Swapping residues in a minibinder against 5-formyltetrahydrofolate cyclo-ligase

The target is 5-formyltetrahydrofolate cyclo-ligase from Dielma fastidiosa; the sequence shown may be one domain of it.

Target sequence: MRNSLSSAFVSSASAWIVEKTKPLLAEVNALGIYVGVGNEVATIDLITWCLSEGKAVYCPRVHGNTMDFYPISCLNDLKRGTYGLLEPIGNQPCQPSVMACMVMPLVGFNEACQRIGQGKGYYDKYLKQCSCMKLGLAYECQKAEFTNEAHDIDVDMIITEQHIYPRVK

Starting minibinder: QKKYNLSKALKDFAKILIELQEKAKKNGGYDVELLRLKKVEKGGKRYFEFKVRHIYSKDPNAKKVKKGENTRKEEITLYNEIS

Modelled complex:
């Protein structure tokens, strides 16, 4: 679904999503946040804003079967990796407990705040170590009907260019 | 810790937020904006404050707010006590 989106739509929708997300981060002093690639909701502006607000910002890097989050102080702490992803260059991952919020991507979502990821379960595994606020960023067209397993990790809110979907239960 | 309380507060407000969004859809094709989520202290107790702006069409028969349309805006503030 995302692959058919125009660059103009991605740019404008991402800007709206960023503005909708900022109020949710007002009390957040440390967060994990993905770096948008391709037609994912673009996060560079949100990352820049978080840094300008003095928040501790941590970005993900994948290591085979695992994923860790690493601090950045500026956008130049992100370098393009093997799969074309911008990744943090640091060597010391943060402890998962330091983050108050996780801003994460998804392939699909439903109104129950269940999500479909890339199938490797990186966020599901990582978030078992966290009790943070979980925010999913998506375009409205990624809304789908499906049911996840009971032990899958749901998010607390999904933010699209059109709506905010809070989790019930 | 702040992160524990915030996640719980979002869960507690989820039902109220859904109700506001449904009311908004029924009352003239409008939108709902989240303006603020923060911790506040009142009377020695701590709360999460949610501030929401409802945006309505000025046409009471409209089913949707149209781009460039004059709108009516109302702000609602909700509080959830941090126990």
């Amino acid at each position: 679904m995302r692959n058919s989106l125009s660059s103009a739509f991605v740019s404008s929708a991402s800007a709206w999503i960023v503005e909708k997300t900022k109020p949710l981060l007002a009390e957040v002093n440390a967060l994990g946040i993905y770096v948008g690639v391709g037609n994912e909701v673009a996060t560079i502006d949100l990352i820049t804003w978080c840094l300008s607000e003095g928040k501790a910002v941590y970005c993900p890097r994948v290591h085979g079967n695992t994923m860790d989050f690493y601090p950045i102080s500026c956008l130049n702490d992100l370098k393009r990796g093997t799969y074309g992803l911008l990744e943090p260059i640091g060597n010391q991952p943060c402890q998962p407990s330091v983050m108050a919020c996780m801003v994460m991507p998804l392939v699909g979502f439903n109104e129950a705040c269940q999500r479909i990821g890339q199938g490797k379960g990186y966020y599901d595994k990582y978030l078992k170590q966290c009790s943070c606020m979980k925010l999913g960023l998506a375009y409205e067209c990624q809304k789908a009907e499906f049911t996840n397993e009971a032990h899958d990790i749901d998010v607390d809110m999904i933010i699209t260019e059109q709506h905010i979907y809070p989790r019930v239960k | 810790q702040k992160k524990y309380n915030l996640s719980k507060a979002l869960k507690d407000f989820a039902k109220i937020l859904i109700e506001l969004q449904e009311k908004a859809k029924k009352n003239g094709g409008y939108d709902v904006e989240l303006l603020r989520l923060k911790k506040v202290e009142k009377g020695g107790k701590r709360y999460f404050e949610f501030k929401v702006r409802h945006i309505y069409s000025k046409d009471p028969n409209a089913k949707k707010v149209k781009k460039g349309e004059n709108t009516r805006k109302e702000e609602i503030t909700l509080y959830n006590e941090i126990s």

Structures and outcomes alike are computed by a model, not measured: they are likely, but nobody has verified them.

Design 1. The starting minibinder is the current lead. Three swaps are made together: L to K at position 6 in the first loop, A to Q at position 14 in helix 1, and N to K at position 61 in a later loop. How does the new design compare?
Result: It ranks far worse, so the lead stays. In the lead, the binder's L6 rests against the target's M133 and A14 against P166, while N61 has no steady contact. With the swaps, the model no longer places the binder confidently, so no new contacts can be read. The old contacts do not show which swap is to blame.

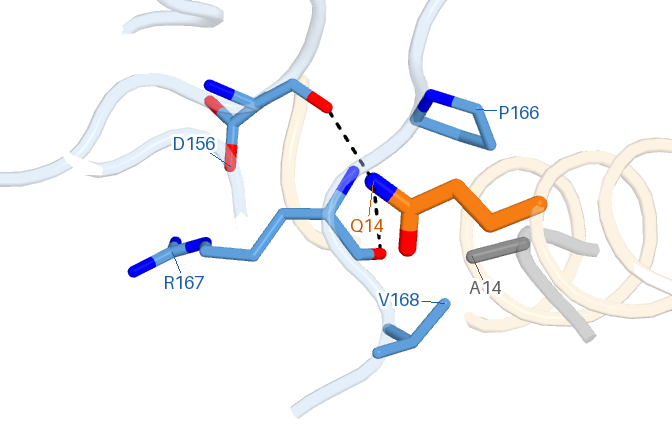
Close-up of A14Q with the target's D156, P166, R167 and V168; the old side chain is gray, the new one orange and the target's residues blue. These views use one predicted model apiece and draw its polar contacts as dashes; the text follows the consensus of the predictions, so the two can differ.

Design 2. Take the same lead and swap L to R at position 6, S to E at position 7, L to F at position 17 in helix 1, and L to Q at position 37 in strand 1. Does computed binding go up or down?
Result: Down, by a large margin, and the lead is kept. L6 and S7 both touch the target's M133, L17 touches P166, and L37 lies lightly against P23, L24, A26 and E27. None of these contacts can be traced in the variant, whose placement is uncertain. Polar glutamine is probably a poor stand-in for leucine at 37, beside mostly apolar residues, but the other swaps may matter as much.

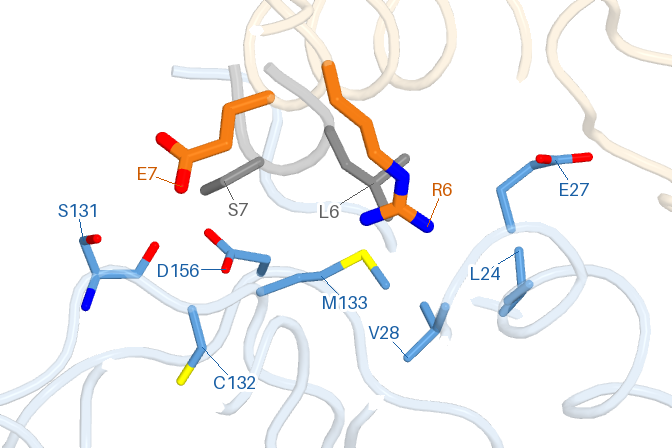
Close-up of L6R and S7E with the target's L24, E27, V28, S131, C132, M133 and D156.

Design 3. Now the swaps are L to V at position 10 and I to T at position 18, both in helix 1, and V to P at position 65 in a loop. Is the set advantageous, tolerated or damaging?
Result: It is predicted to be strongly damaging, and the lead does not change. L10 sits against M133 and M157 of the target, and I18 against P166 and V168; V65 has no steady contact. The model loses its confident placement. Valine is shorter than leucine, so it may fill less of the space beside the two methionines.

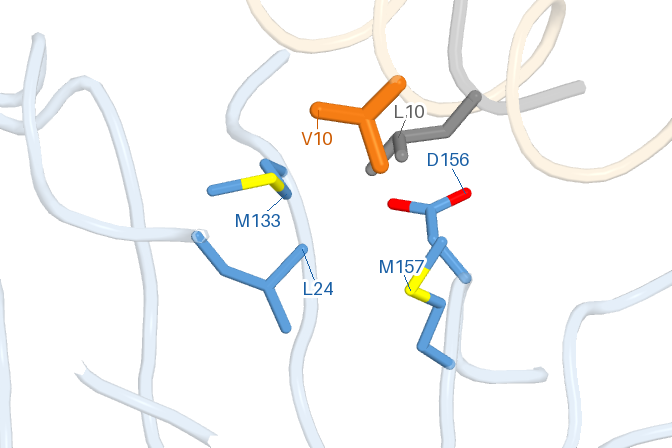
Close-up of L10V with the target's L24, M133, D156 and M157.

Design 4. Four swaps go into the lead: K to W at position 3 and L to V at position 6 in the first loop, then L to N at position 34 and R to M at position 36 in strand 1. Where does the design rank?
Result: Far behind the lead, which stands. There, K3 lies against the target's A100, L6 against M133 and L34 against L24, with R36 only grazing P23. The variant has no reliable docked arrangement to compare. With four positions altered at once, these contacts do not single out a cause.

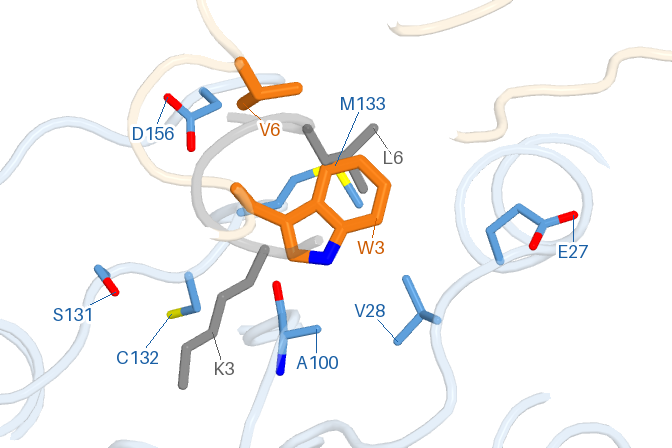
Close-up of K3W and L6V with the target's E27, V28, A100, S131, C132, M133 and D156.

Design 5. What happens when L becomes F at positions 6 and 10, L becomes I at position 17, and L becomes Q at position 37?
Result: The design comes out far behind in the prediction, and the lead is unchanged. The leucines at 6, 10 and 17 meet M133, M133 with M157, and P166 respectively, while L37 makes light contact with P23, L24, A26 and E27. The variant's pose cannot be trusted. Phenylalanine is bulkier than leucine, so it may not fit between helix 1 and the methionines, though the swap is not tested alone.

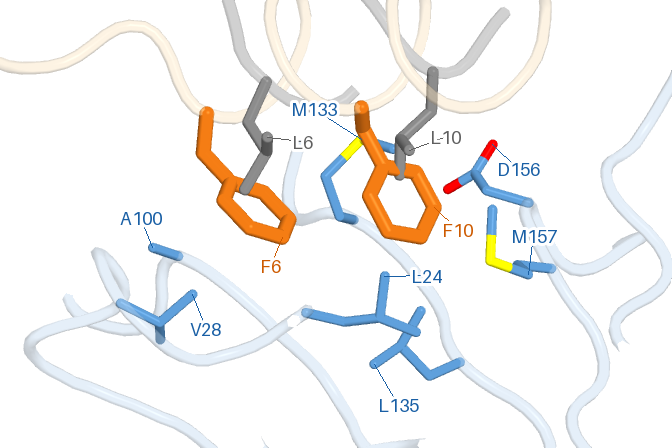
Close-up of L6F and L10F with the target's L24, V28, A100, M133, L135, D156 and M157.

Design 6. The lead next receives K to W at position 11 in helix 1, L to Y at position 37 and K to R at position 38, the last two in strand 1. Is affinity expected to rise or fall?
Result: The set is expected to reduce affinity greatly, and the lead remains. K11 only brushes R167 and K169 of the target, L37 lightly meets P23, L24, A26 and E27, and K38 lies against E27. Confidence in the pose disappears. Since arginine keeps lysine's positive charge beside E27, the two new aromatic side chains look like the likelier problem.

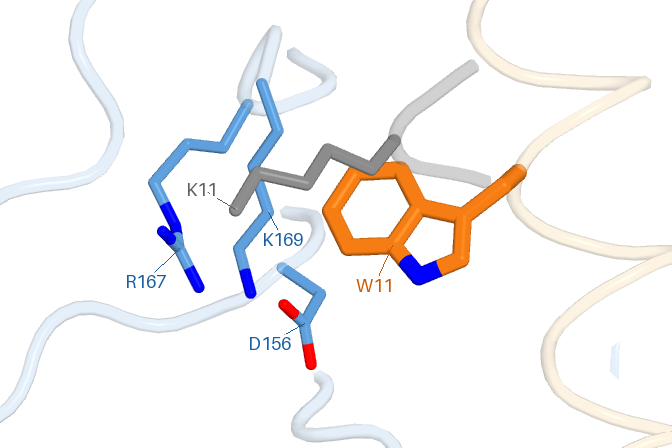
Close-up of K11W with the target's D156, R167 and K169.

Design 7. Consider K to S at position 3, L to T at position 10, L to F at position 17 and I to Q at position 18. Would this design replace the lead?
Result: No, it ranks far worse. In the lead, K3 touches A100, L10 touches M133 and M157, L17 touches P166, and I18 touches P166 and V168. The model finds no dependable placement once all four are altered. Threonine and glutamine are more polar than the residues they replace, which probably suits this mostly apolar surface badly.

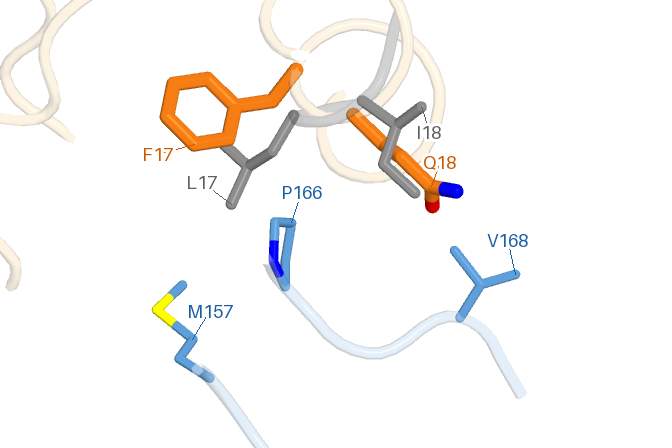
Close-up of L17F and I18Q with the target's M157, P166 and V168, the variant laid onto the earlier design's pose.

Design 8. Three swaps are made: Y to F at position 4 in the first loop, L to M at position 17, and L to H at position 37. How does the prediction respond?
Result: It falls sharply, leaving the lead in place. Y4 rests on the target's S131, L17 on P166, and L37 lightly on P23, L24, A26 and E27. Again the binder cannot be placed with confidence. Histidine is more polar than leucine, a plausible cost beside P23, L24 and A26, but the swaps at 4 and 17 are not cleared.

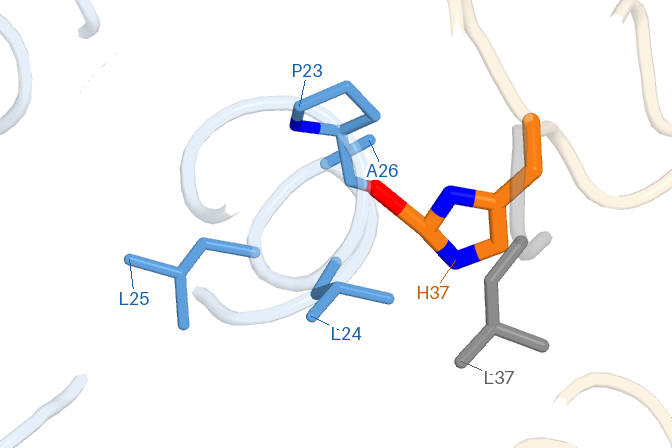
Close-up of L37H with the target's P23, L24, L25 and A26.

Design 9. The A to Q swap at position 14 returns, now with D to V at position 31 in strand 1 and F to R at position 48 in strand 2. Does the change of company matter?
Result: This design ranks far better and becomes the current lead. A14 touched P166; the side chain of Q14 instead hydrogen-bonds to the backbone of D156 and R167. F48 had no steady contact, whereas R48 forms a salt bridge with E27. V31 has only light contacts, as D31 had. The whole pose shifts: A9 now meets E27, L10 and F13 reach L24, and K39 loses its backbone hydrogen bond to E27. Opposite charges at R48 and E27 may help, but no single swap can take the credit.

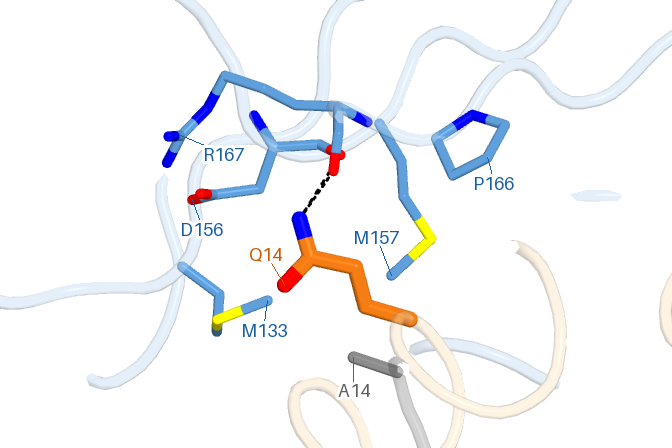
Close-up of A14Q with the target's M133, D156, M157, P166 and R167, the old binder laid onto the new pose.

Design 10. Into this new lead go two neighboring helix 1 swaps, L to M at position 10 and K to I at position 11. Are they tolerated?
Result: They are predicted to be strongly damaging, so design 9 stays in front. L10 lies among the target's L24, C101, M133 and M157; M10 keeps C101 and M133, gains L135, and loses L24 and M157. K11 sits against M133, but I11 makes only slight contact. Further along, I18 lets go of V168. The differently shaped side chain at 10 may account for some of the lost contact, though the pair is not separated.

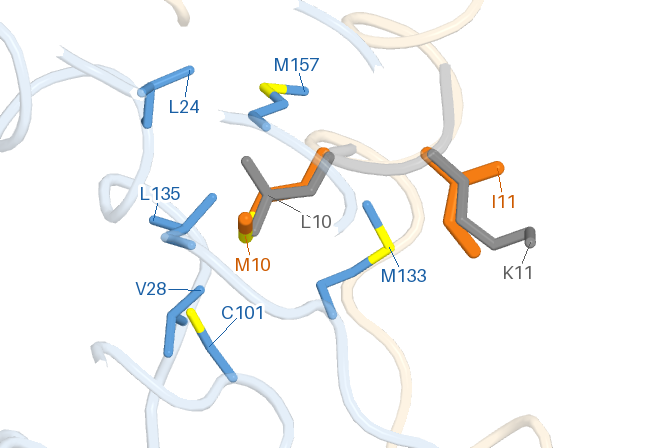
Close-up of L10M and K11I with the target's L24, V28, C101, M133, L135 and M157.

Design 11. What do Q to S at position 1, L to Y at position 10 and I to W at position 18 do to the lead?
Result: Together they rank far worse, and the lead is retained. Q1 merely grazes the target's S97, while L10 meets L24, C101, M133 and M157, and I18 meets P166 and V168. The variant gives no trustworthy pose. Tyrosine and tryptophan are much larger than the residues they replace, and may crowd the face of helix 1.

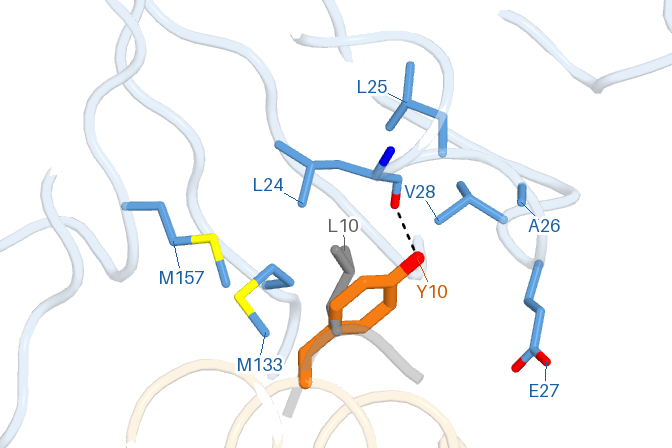
Close-up of L10Y with the target's L24, L25, A26, E27, V28, M133 and M157.

Design 12. The next swaps are Y to M at position 4, L to Q at position 17 and Q to K at position 21, the last also in helix 1. Better or worse?
Result: Far worse in the prediction, with no change of lead. Y4 lightly touches S97 and S131. L17 rests on I164 and P166, and Q21 lies on P166 while its side chain hydrogen-bonds to the backbone of I164. These contacts cannot be followed into the variant, where confidence is lost. Polar glutamine at 17 is a plausible weak point against I164 and P166, but it shares the blame.

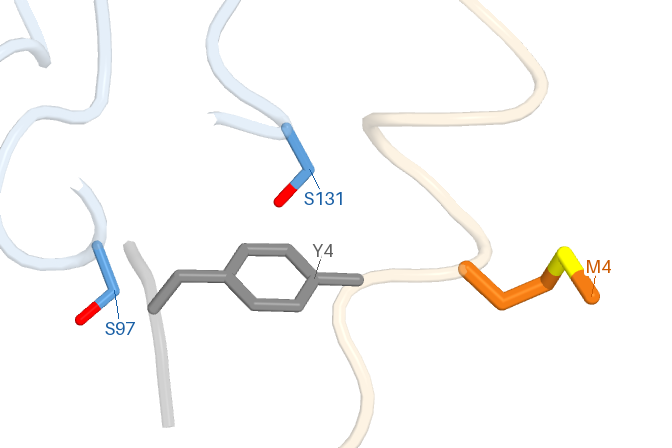
Close-up of Y4M with the target's S97 and S131, the variant laid onto the earlier design's pose.

Design 13. Two swaps sit close together: G to P at position 29 in a loop, and V to I at position 32 in strand 1. Do they change the ranking?
Result: Yes, the design ranks better and is the new lead. Position 29 has no steady contact with either residue. V32 lightly touches the target's K20, Q162, H163 and I164, and I32 lightly touches only I164. The contacts therefore do not explain the gain. Proline is more rigid than glycine and may steady the loop, but that is only a guess.

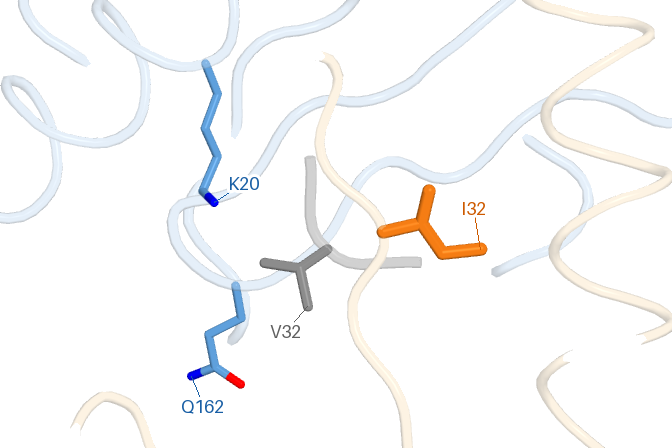
Close-up of V32I with the target's K20 and Q162.

Design 14. From design 13, swap K to D at position 3, L to F at position 37, K to L at position 39 in strand 1, and R to F at position 48. What is the predicted effect?
Result: Computed binding goes down a long way, and design 13 still leads. K39 and R48 both sit against the target's E27, R48 with a salt bridge; L37 touches A26 and E27, and K3 has no steady contact. The model cannot settle on a pose. Two positive charges beside the negative E27 are removed, a likely loss, although L37F and K3D are changed too.

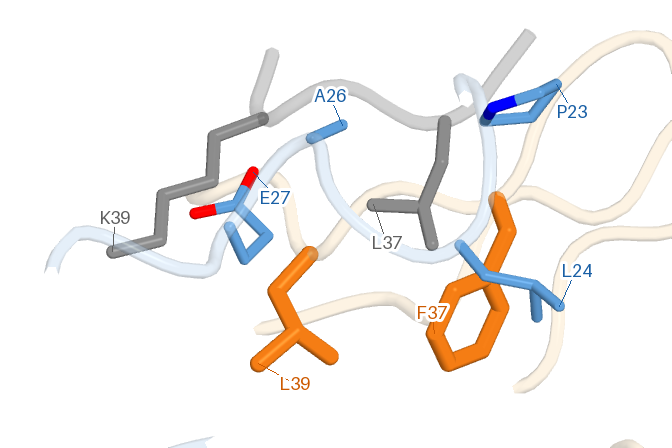
Close-up of L37F and K39L with the target's P23, L24, A26 and E27.

Design 15. Suppose position 39 goes from K to R instead, together with K to E at position 64 in a loop. Is there a difference?
Result: Hardly any; the design ranks about level, and the lead is not replaced. R39 keeps lysine's contact with E27 and adds a salt bridge, as its positive charge allows. Position 64 grazes Q162 before and after. Elsewhere Y4 loses its contact with S97, which may offset the gain.

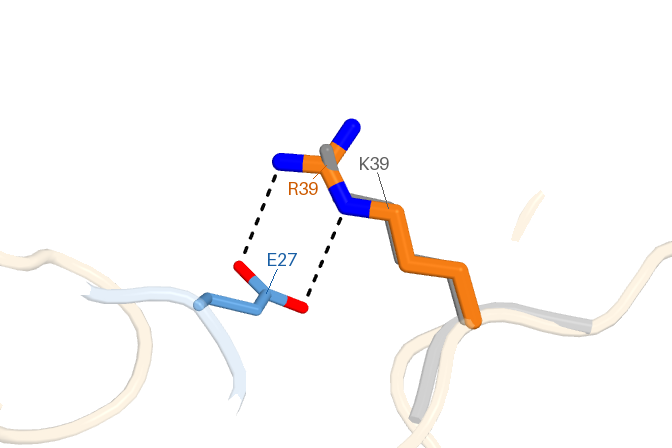
Close-up of K39R with the target's E27.

Design 16. Only two positions change here, Y to S at position 4 and L to Y at position 37. How does the lead fare against it?
Result: The lead holds easily, as the variant ranks far worse. Y4 rests on S97 of the target, and L37 on A26 and E27. No reliable arrangement survives the pair of swaps. Serine is much smaller than tyrosine and has no ring to cover S97, which may contribute, as may the bulkier residue at 37.

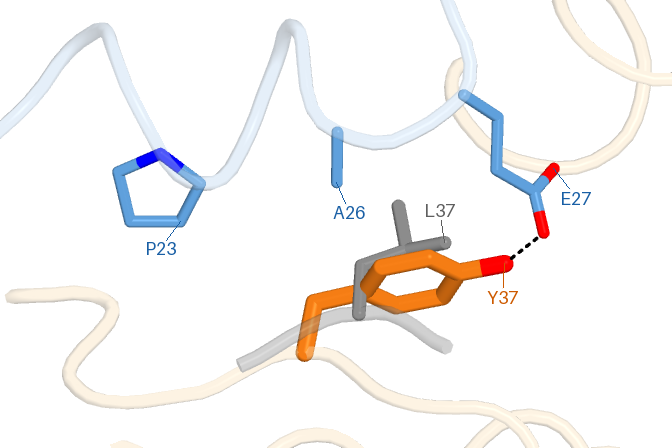
Close-up of L37Y with the target's P23, A26 and E27.

Design 17. L to K at position 6 and N to K at position 61 come back, joined by L to Y at position 34 and K to R at position 39. Is the set now helpful?
Result: It comes out ahead in the prediction and becomes the current lead. K6 lies against the target's A100, where L6 had only light contact with A100 and S131. R39 again adds a salt bridge with E27. Y34 gives up leucine's contact with P23 and L24, and position 61 touches nothing steadily. Elsewhere, the S7 side chain hydrogen-bonds to the backbone of A100, L17 reaches M157, and K25 forms a salt bridge with E111, while Y4 loses S97 and N5 loses V98. The added charge pairs may help, but the credit cannot be divided among the four swaps.

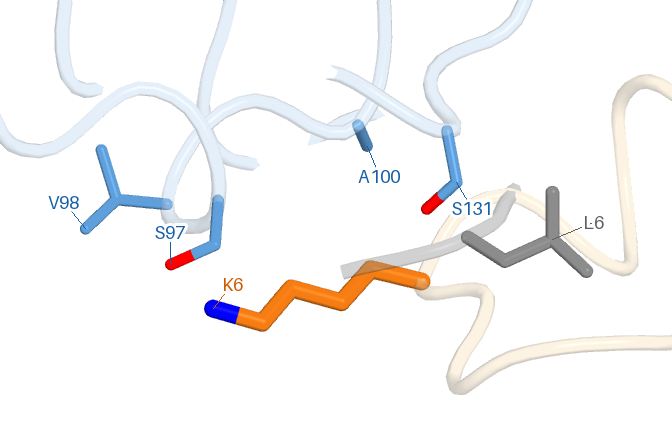
Close-up of L6K with the target's S97, V98, A100 and S131.

Design 18. Design 17 now takes three helix 1 swaps: L to F at position 10, Q to I at position 21 and K to E at position 25. Do they improve it?
Result: No, they rank far worse, and design 17 remains the lead. L10 touches L24, V28, C101 and M133; F10 keeps M133, adds D156 and M157, and loses the rest. I21 still rests on P166. K25 loses its salt bridge with E111, and E25 makes no steady contact, probably because like charges repel. S7, A9 and K11 also lose contacts, with A100, E27 and M133 respectively.

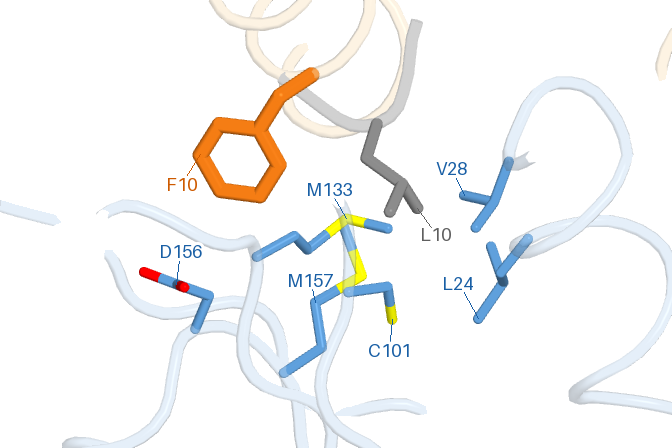
Close-up of L10F with the target's L24, V28, C101, M133, D156 and M157.

The overall best is design 17, which ranks far better than the starting minibinder.

Final minibinder: QKKYNKSKALKDFQKILIELQEKAKKNGPYVIEYLRLKRVEKGGKRYREFKVRHIYSKDPKAKKVKKGENTRKEEITLYNEIS

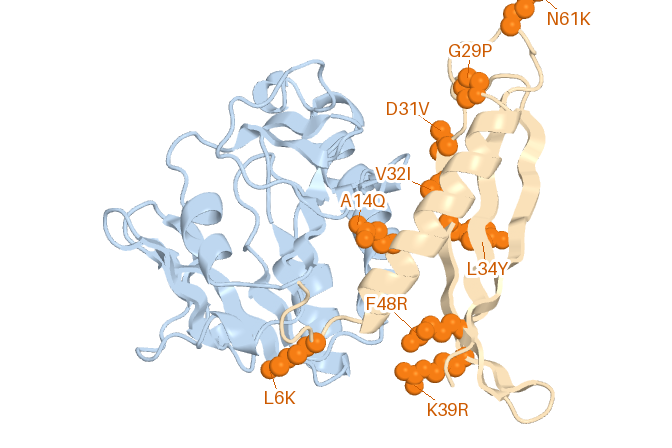
The whole final complex, with the target in pale blue, the binder in pale orange, and the side chains that differ from the start shown as orange spheres.

What this target wants from a binder

The predictions favor an apolar face on helix 1. L10 sits among the target's L24, V28, C101 and M133, L17 against M157, I164 and P166, and I18 against P166 and V168. Every replacement tried at these three positions, whether smaller, larger or more polar, belongs to a design that ranks far worse. Each came with other swaps, so the advice is to keep these residues, not to treat any one swap as proven harmful. L37 in strand 1, near P23, deserves the same caution.

Around the target's E27, positive charge is favored: R39 and R48 both form salt bridges with it in the final design. At 39, arginine for lysine made little difference in one pairing and was part of a gain in another, so its own value is unsettled. K25 faces E111, where a negative residue is best avoided.

Q14 suits the edge near D156, where its side chain can hydrogen-bond to the backbone, and K6 and S7 meet A100. Yet Q14, K6 and K61 ranked far worse together in the starting design, and all three are in the final one. A swap's predicted value depends on the pose and the residues around it, so a swap that fails in one setting may deserve another trial after the lead changes.